# Editing a minibinder against a peptidase S51-like protein

The target was a peptidase S51-like protein from Bacillales, possibly a single domain of it. Its binding site combined a largely nonpolar surface of strands and helices with a polar loop near the N-terminus and several charged side chains.

Target sequence: MSKILLTSNGFFTDVIKQHFLQLIKGHLASKKATIITTASQQKQTNKFAIKAKEDLLRMGFNQVDFTDVEFDKPDSLENYDVIYINGGNPFYLLYHLKKSGADSILKKLAKQDIVFVGVVLEQLFLDKT

The starting design was a 63-residue minibinder with three helices: MNFDEKKIERILEKAKKYSDNPILAFYIAANMAVPEMASTPEEKEELALFFSELFNEYLEEQQ

Modelled complex:
């Protein structure tokens, strides 16, 4: 069975990083992650998605990709040990998950040994300018 | 820390009407509950983590 971590802060805090690492079994160097960027109109250029990719790579993941189910085939989601759902509009995300068939794939993956991370709401941290 | 559990249950039941996929239902439920029921960044994170526990418990019960 899969595990989920829902967070409003993503990996901005060490507490959330430690929770996440406790869910993962085995060596990170053998693990692949993808970041679902669909909820943001900025997609893979979203600064929080970019930071999440940097954080996962710094943790030691072998491969970290972006997936946008609005335009990408969702079958690739089956290739990952970690699925990170980036923040944005949750209903826009839901619509495209259903339209692409990714929702059925995620339902299947929930029965496997996968770690899901979901960012709830937009990040609350403002630019420090 | 003391979240209204009956309100959380109602939000979760509403979210389940959007999807029969439990990952999506809990994700939607958390996105509805957090802005409605939490005001500080700390409260929002605590509530999101609470939905994580609810979902992981739900998955274990499906075994």
């Amino acid at each position: 069975m899969s595990k989920i971590l829902l967070t409003s802060n993503g990996f901005f805090t060490d507490v959330i990083k430690q929770h996440f690492l406790q869910l993962i079994k085995g060596h990170l160097a053998s693990k692949k992650a993808t970041i679902i960027t669909t909820a943001s109109q900025q997609k893979q250029t979203n600064k929080f998605a970019i930071k999440a990719k940097e954080d996962l790579l710094r943790m030691g993941f072998n491969q970290v990709d972006f997936t946008d189910v609005e335009f990408d085939k969702p079958d690739s989601l089956e290739n990952y040990d970690v699925i990170y759902i980036n923040g944005g509009n949750p209903f826009y995300l839901l619509y495209h998950l259903k339209k692409s068939g990714a929702d059925s794939i995620l339902k299947k993956l929930a029965k496997q040994d996968i770690v899901f991370v979901g960012v709830v709401l937009e990040q609350l941290f403002l630019d420090k300018t | 820390m003391n979240f209204d559990e009956k309100k959380i249950e109602r939000i979760l039941e509403k979210a389940k009407k959007y999807s029969d996929n439990p990952i999506l239902a809990f994700y939607i439920a958390a996105n509805m509950a957090v802005p409605e029921m939490a005001s500080t960044p700390e409260e929002k994170e605590e509530l999101a983590l609470f939905f994580s526990e609810l979902f992981n418990e739900y998955l274990e019960e499906q075994q």

All structures and effects on binding described here were computed, not measured. Each variant was compared with the parent sequence, meaning the best design up to that point. Edited positions always belong to the binder.

## Tyrosine 18 to tryptophan and lysine 44 to asparagine

Tyr18, in the first helix, rested against the target's Phe91 and Leu94 and made a backbone hydrogen bond to its Lys98. Lys44, in the third helix, grazed target Ser8. Carrying both edits, the binder was predicted to bind like the parent sequence, which was retained. Trp18 reproduced the tyrosine's contacts, and Asn44 only brushed target Ser8 and Leu121, so the larger ring apparently found nothing extra.

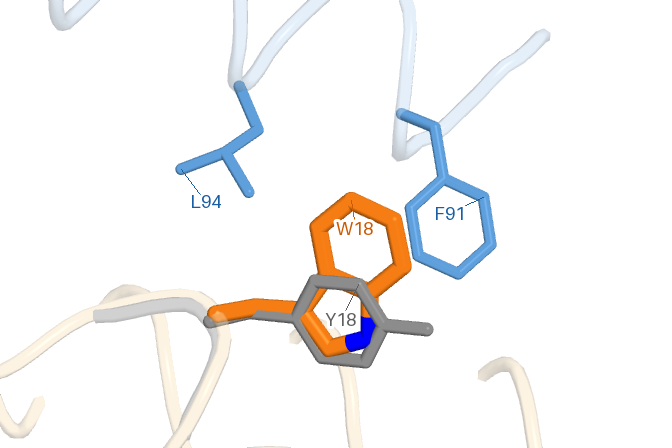
Tyrosine 18 to tryptophan beside target Phe91 and Leu94, with the old side chain gray, the new one orange and target residues blue. The close-ups each come from a single predicted structure, whose polar contacts are dashed; the description keeps to bonds found in a majority of the models.

## Phenylalanine 26 to methionine and methionine 32 to valine

In the second helix, Phe26 lightly touched target Leu6, and Met32 lightly touched target Phe91. After these edits, the binder was modelled to hold the target more loosely, and both were dropped. Met26 had no lasting contact, Val32 still grazed Phe91, and binder Ile23 lost target Leu106. Altered packing within the binder may have shifted the helix, but neither edit could be blamed individually.

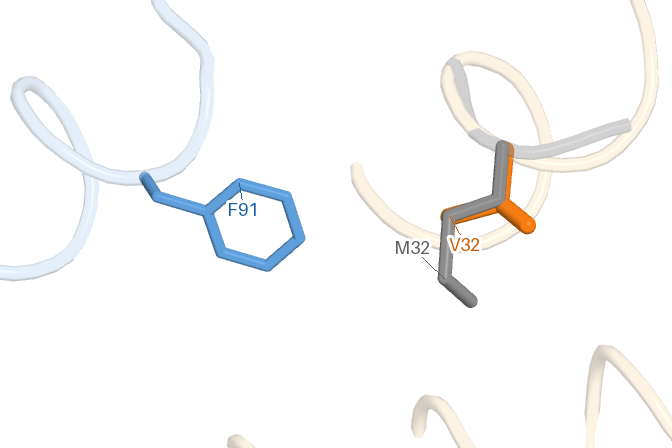
Methionine 32 to valine, with target Phe91.

## Serine 39 to aspartate

Ser39 lay in a loop and made no consistent contact with the target. The predicted effect on binding was negligible, and the parent sequence stayed. Asp39 also remained clear of the target, presumably leaving its charge in water.

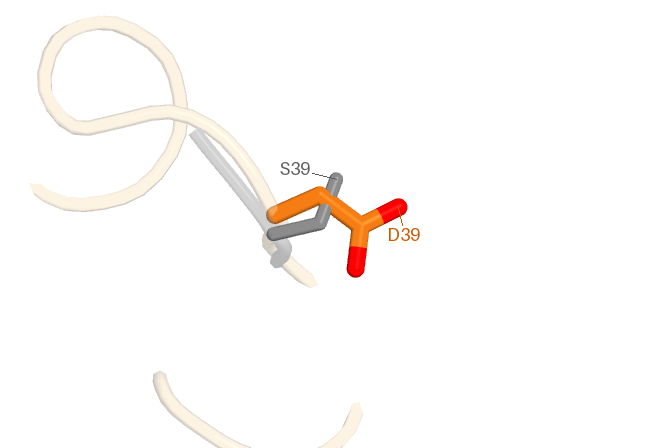
Serine 39 to aspartate, with no target residue near enough to draw.

## Leucine 49 to glutamate

Leu49, in the third helix, leaned against target Ile16. The glutamate variant lost predicted affinity and was set aside. Glu49 only skimmed target Leu6, while binder Ile23 and Leu24 lost target Leu106 and Leu94, respectively. A carboxylate is costly to pull out of water, and these nonpolar surroundings probably offered little in return.

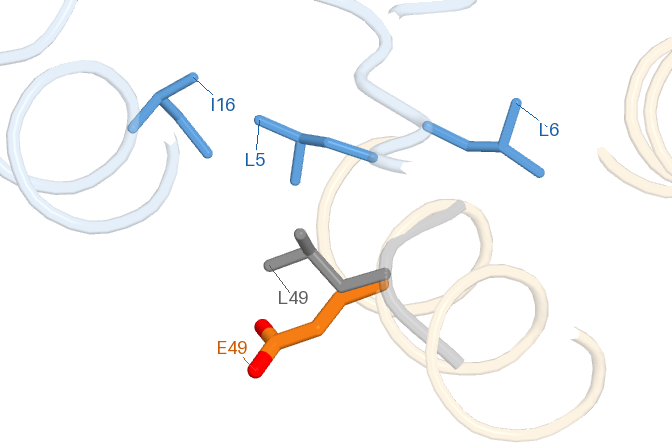
Leucine 49 to glutamate, with target Leu5, Leu6 and Ile16.

## Aspartate 20 to asparagine

Asp20, in the loop after the first helix, formed a salt bridge with target Lys107. The computed verdict was likely no change in binding, so aspartate stayed. Neutral Asn20 merely brushed the lysine. Salt bridges near water often contribute little, which may explain why this one was dispensable.

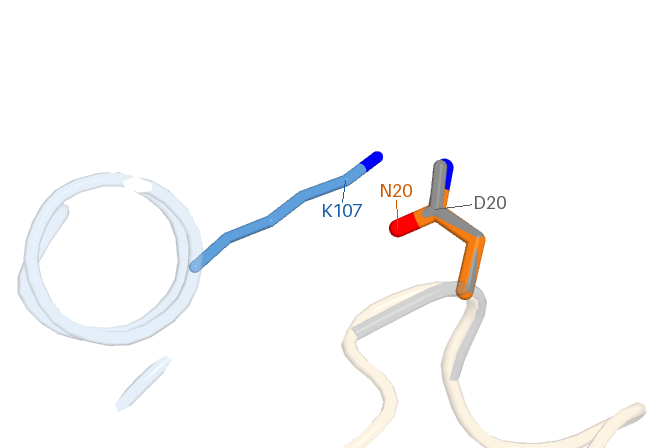
Aspartate 20 to asparagine, with target Lys107.

## Isoleucine 23 to valine

Ile23, early in the second helix, sat against target Leu106, Ala110 and Phe116. Shortening it to valine was predicted to improve binding, and this variant became the parent sequence. Of those partners, Val23 kept only Phe116. Elsewhere, binder Ser52 gained target Ile4 and binder Leu59 lost target Met1. The contacts did not explain the gain, although a smaller branched side chain may have let the helices settle more comfortably.

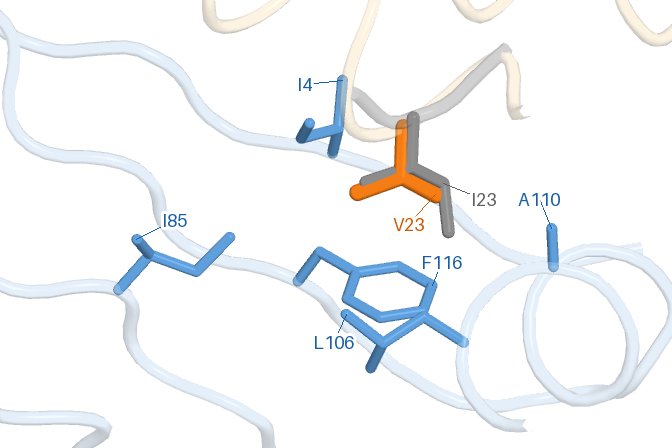
Isoleucine 23 to valine, with target Ile4, Ile85, Leu106, Ala110 and Phe116.

## Leucine 49 to glutamate, with Val23 present

In the new parent sequence, Leu49 still contacted target Ile16. Carrying glutamate there, the binder was again predicted to bind worse, and leucine remained. Glu49 made only glancing contact with target Leu6 and His19. The same result in a second background strengthened the inference that a negative charge was poorly accommodated here.

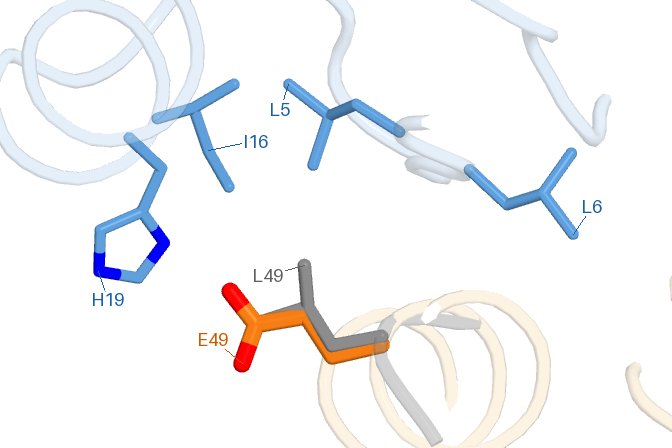
Leucine 49 to glutamate, with target Leu5, Leu6, Ile16 and His19.

## Proline 35 to leucine

Pro35, late in the second helix, had no persistent target partner. After the edit, the modelled hold was about as tight as before, and leucine was not adopted. Leu35 found no partner either. Binder Leu49 lost target Ile16 without evident cost, suggesting that the trouble with Glu49 had been its charge more than that missing contact.

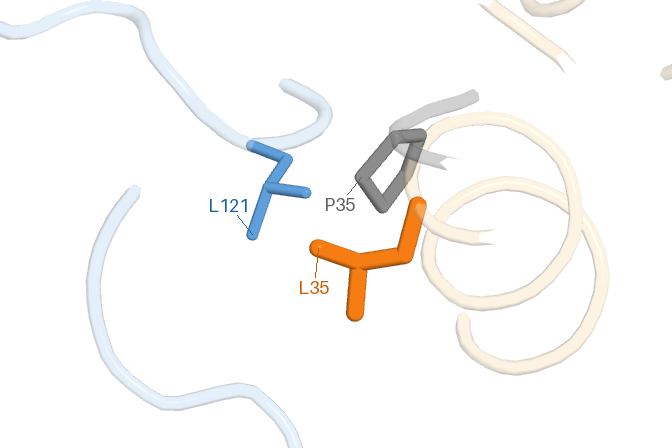
Proline 35 to leucine, with target Leu121.

## Glutamate 45 to leucine

Glu45, in the third helix, hydrogen-bonded to target Thr7, Ser8 and Asn9 and lay against Thr7, Asn9 and Ile16. With leucine, predicted engagement of the target was reduced, so glutamate stayed. Leu45 still touched Thr7 and Ile16 and kept its backbone bond to Ser8, but its side chain could not hydrogen-bond. Nonpolar contact alone apparently could not satisfy this polar stretch of the target.

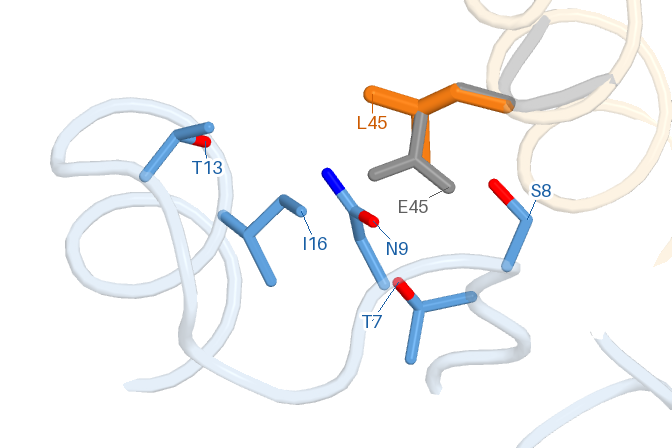
Glutamate 45 to leucine, with target Thr7, Ser8, Asn9, Thr13 and Ile16.

## Tyrosine 18 to glutamine

The Tyr18 ring covered target Phe91 and Leu94, while its backbone bonded to target Lys98. The glutamine variant kept its predicted affinity but was not carried forward. Gln18 preserved only the backbone bond, which needs no particular side chain. Binder Met32 gained contact with Phe91, perhaps offsetting the missing ring.

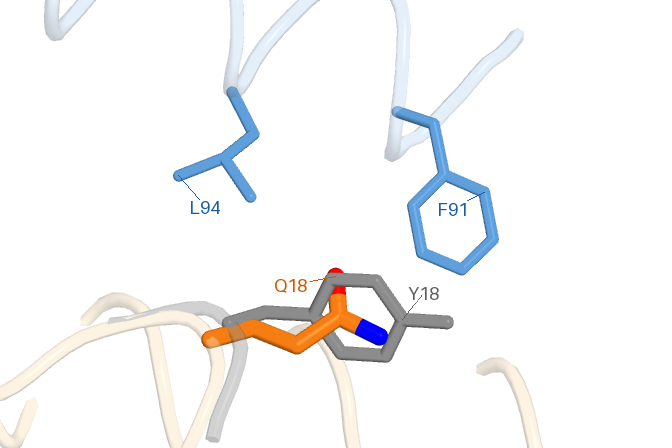
Tyrosine 18 to glutamine, with target Phe91 and Leu94.

## Tyrosine 27 to leucine

Tyr27, midway along the second helix, nestled among target Ile85, Pro90, Leu93 and Gly118 and hydrogen-bonded to the backbone of Asn86 and Val119. The prediction was that binding would likely not change, and tyrosine was retained. Leu27 kept only Ile85 and Gly118, while binder Pro41 picked up target Phe125. Partial nonpolar filling may have sufficed, since buried hydrogen bonds often just repay the cost of leaving water.

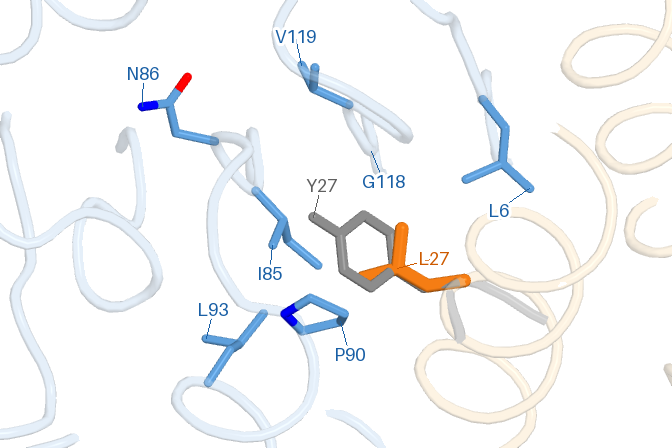
Tyrosine 27 to leucine, with target Leu6, Ile85, Asn86, Pro90, Leu93, Gly118 and Val119.

## Phenylalanine 51 to isoleucine and leucine 59 to phenylalanine

In the third helix, Phe51 grazed target Leu6, and Leu59 rested on target Ser2. Together the edits were predicted to impair binding, and neither was kept. Ile51 met Leu6 more firmly, Phe59 reached target Met1 and Ala110, and binder Phe55 gained target Lys3. These added contacts did not account for the loss, and either edit could have caused it.

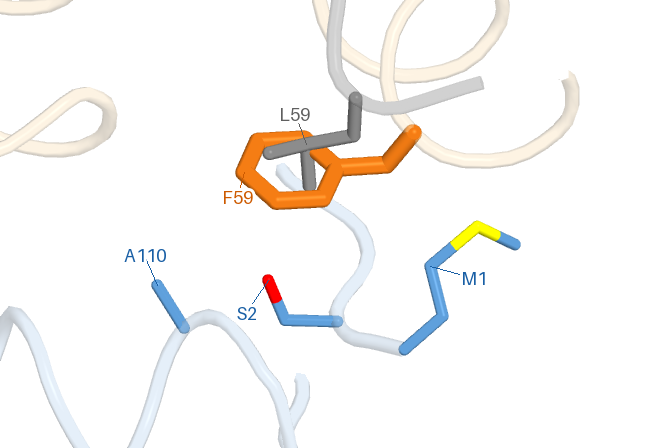
Leucine 59 to phenylalanine, with target Met1, Ser2 and Ala110.

## Tyrosine 18 to glutamate

Tyr18 still lay across target Phe91 and Leu94, with its backbone bonded to target Lys98. Carrying glutamate, the binder was expected to bind like the parent sequence, which stood unchanged. Glu18 kept Phe91 and the backbone bond, and binder Met32 again reached Phe91. Tolerance of aromatic, polar and acidic side chains suggested a partly exposed position.

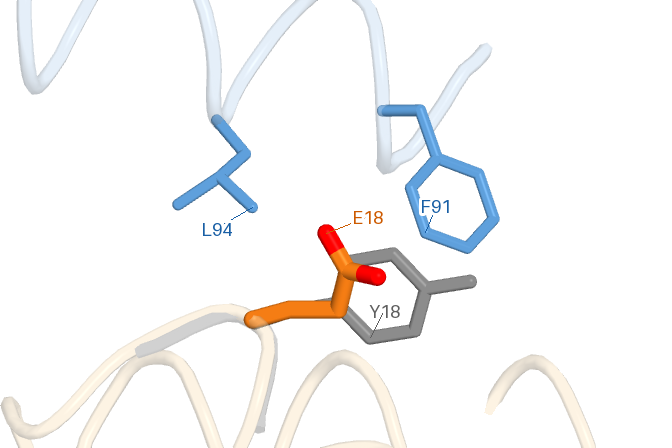
Tyrosine 18 to glutamate, with target Phe91 and Leu94.

## Leucine 47 to isoleucine

Leu47, in the third helix, made no regular contact with the target. After the edit, the computed grip was about equally tight, and leucine stayed. Ile47 was also out of contact, so this conservative exchange probably left the interface undisturbed.

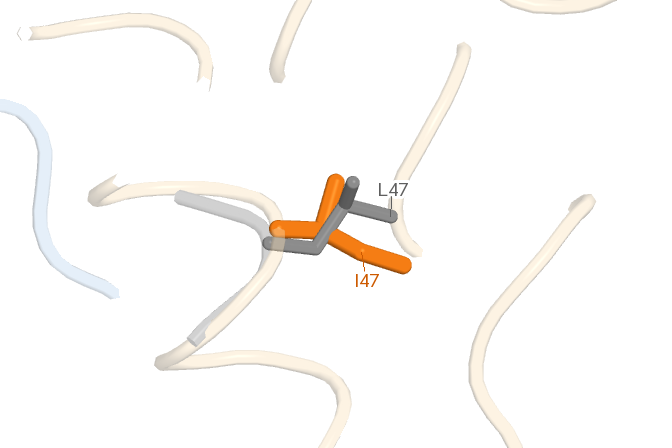
Leucine 47 to isoleucine, with no target residue within drawing distance.

## Proline 35 to valine and proline 41 to tyrosine

Pro35 lacked a target partner, and Pro41, at the start of the third helix, just reached target Ser8. Predicted engagement improved, and the double variant became the parent sequence. Val35 brushed target Phe125, Tyr41 grazed Ser8, binder Tyr27 gained packing against target Val119, and binder Leu49 lost target Ile16. Such modest changes explained little. Replacing rigid prolines may have eased the backbone, but Leu35 alone had not helped, and neither edit was tested separately.

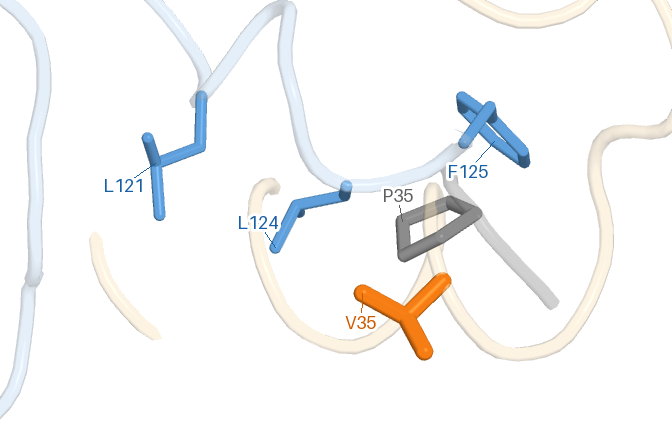
Proline 35 to valine, with target Leu121, Leu124 and Phe125.

## Glutamate 45 to aspartate

Glu45 hydrogen-bonded to target Thr7, Ser8 and Asn9, including the backbone of the last two, and also pressed against Thr7, Asn9 and Ile16. The aspartate variant lost a great deal of predicted affinity and was discarded. Asp45 still bonded to the same residues, but lost the Asn9 backbone bond and the packing against Thr7 and Ile16. Aspartate has glutamate's charge but is one methylene shorter. Together with the leucine result, this suggested that the site needed both a carboxylate and sufficient reach.

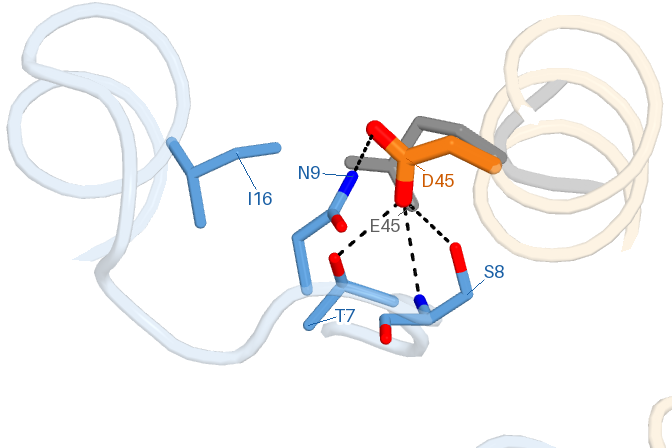
Glutamate 45 to aspartate, with target Thr7, Ser8, Asn9 and Ile16.

## Leucine 24 to glutamine

Leu24, in the second helix, contacted target Leu97 and Asp103. The forecast was likely no change in binding, and leucine was kept. Gln24 lay against target Leu94 and Leu97, binder Ser19 gained a hydrogen bond to Asp103, and binder Asn21 settled against Asp103 and target Leu106. These adjustments may have compensated for the more polar side chain.

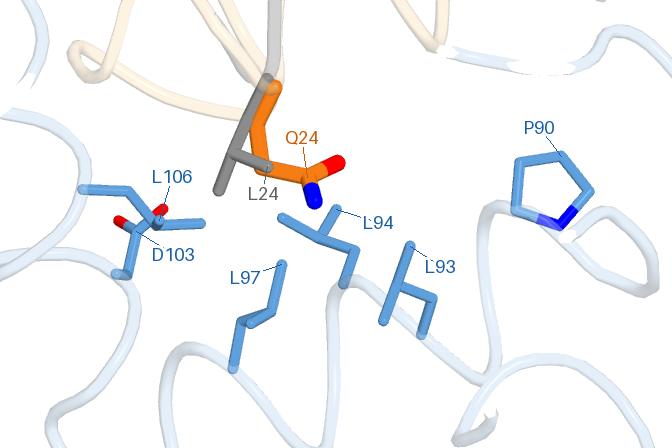
Leucine 24 to glutamine, with target Pro90, Leu93, Leu94, Leu97, Asp103 and Leu106.

## Leucine 59 to methionine

Leu59, near the end of the third helix, touched target Met1 and Ser2. Methionine was predicted to improve binding and was carried forward. Met59 spanned target Met1 and Ala110, and binder Phe55 gained target Lys3. Phe59 had produced those same contacts in a variant predicted to bind worse, so contacts alone were not the explanation. Flexible methionine may have fitted better than a rigid ring, though the accompanying Ile51 clouded that comparison.

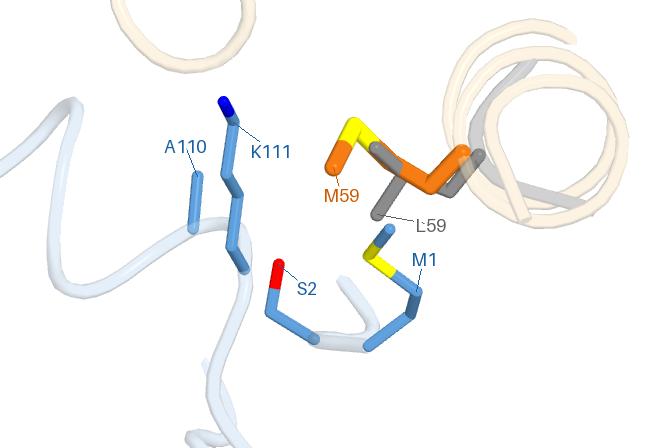
Leucine 59 to methionine, with target Met1, Ser2, Ala110 and Lys111.

## The final design

The best design overall carried Val23, Val35, Tyr41 and Met59. It was predicted to bind far better than the starting design, with a confidently modelled interface.

Final sequence: MNFDEKKIERILEKAKKYSDNPVLAFYIAANMAVVEMASTYEEKEELALFFSELFNEYMEEQQ

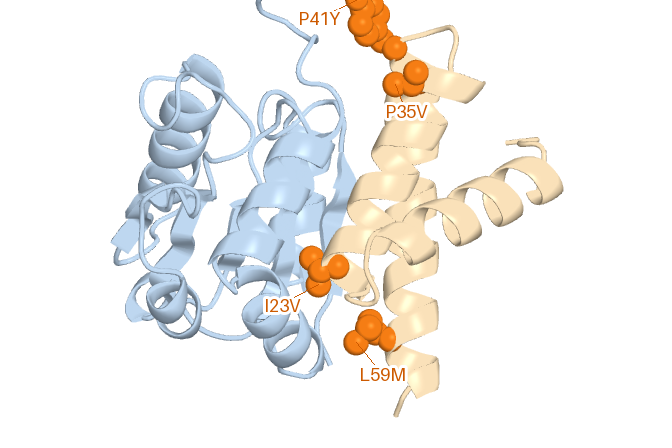
The final complex, with the target pale blue, the binder pale orange and side chains differing from the start as orange spheres.

## What this target wants from a binder

The predictions favored glutamate at binder position 45, long enough to lie against target Thr7 and Ile16 while hydrogen-bonding with Thr7, Ser8 and Asn9. They also favored a small branched side chain at 23 against target Phe116, a flexible nonpolar one at 59 between target Met1 and Ala110, and Val35 with Tyr41 as a pair.

Binder Tyr27, Ile28, Asn31 and Val34 covered the target surface around Pro90, Phe91 and Val120. Binder Ala48, Ser52, Phe55 and Asn56 followed the target's first strand, with Ser52 and Asn56 bonding to its backbone. Of these binder positions, only 27 was edited, and it accepted leucine. Positions 18, 20, 24, 39 and 47 also tolerated the replacements tried.

The predictions argued against shortening Glu45 or making it nonpolar, against replacing Leu49 with an acidic residue, and against the pairs Met26 with Val32 and Ile51 with Phe59.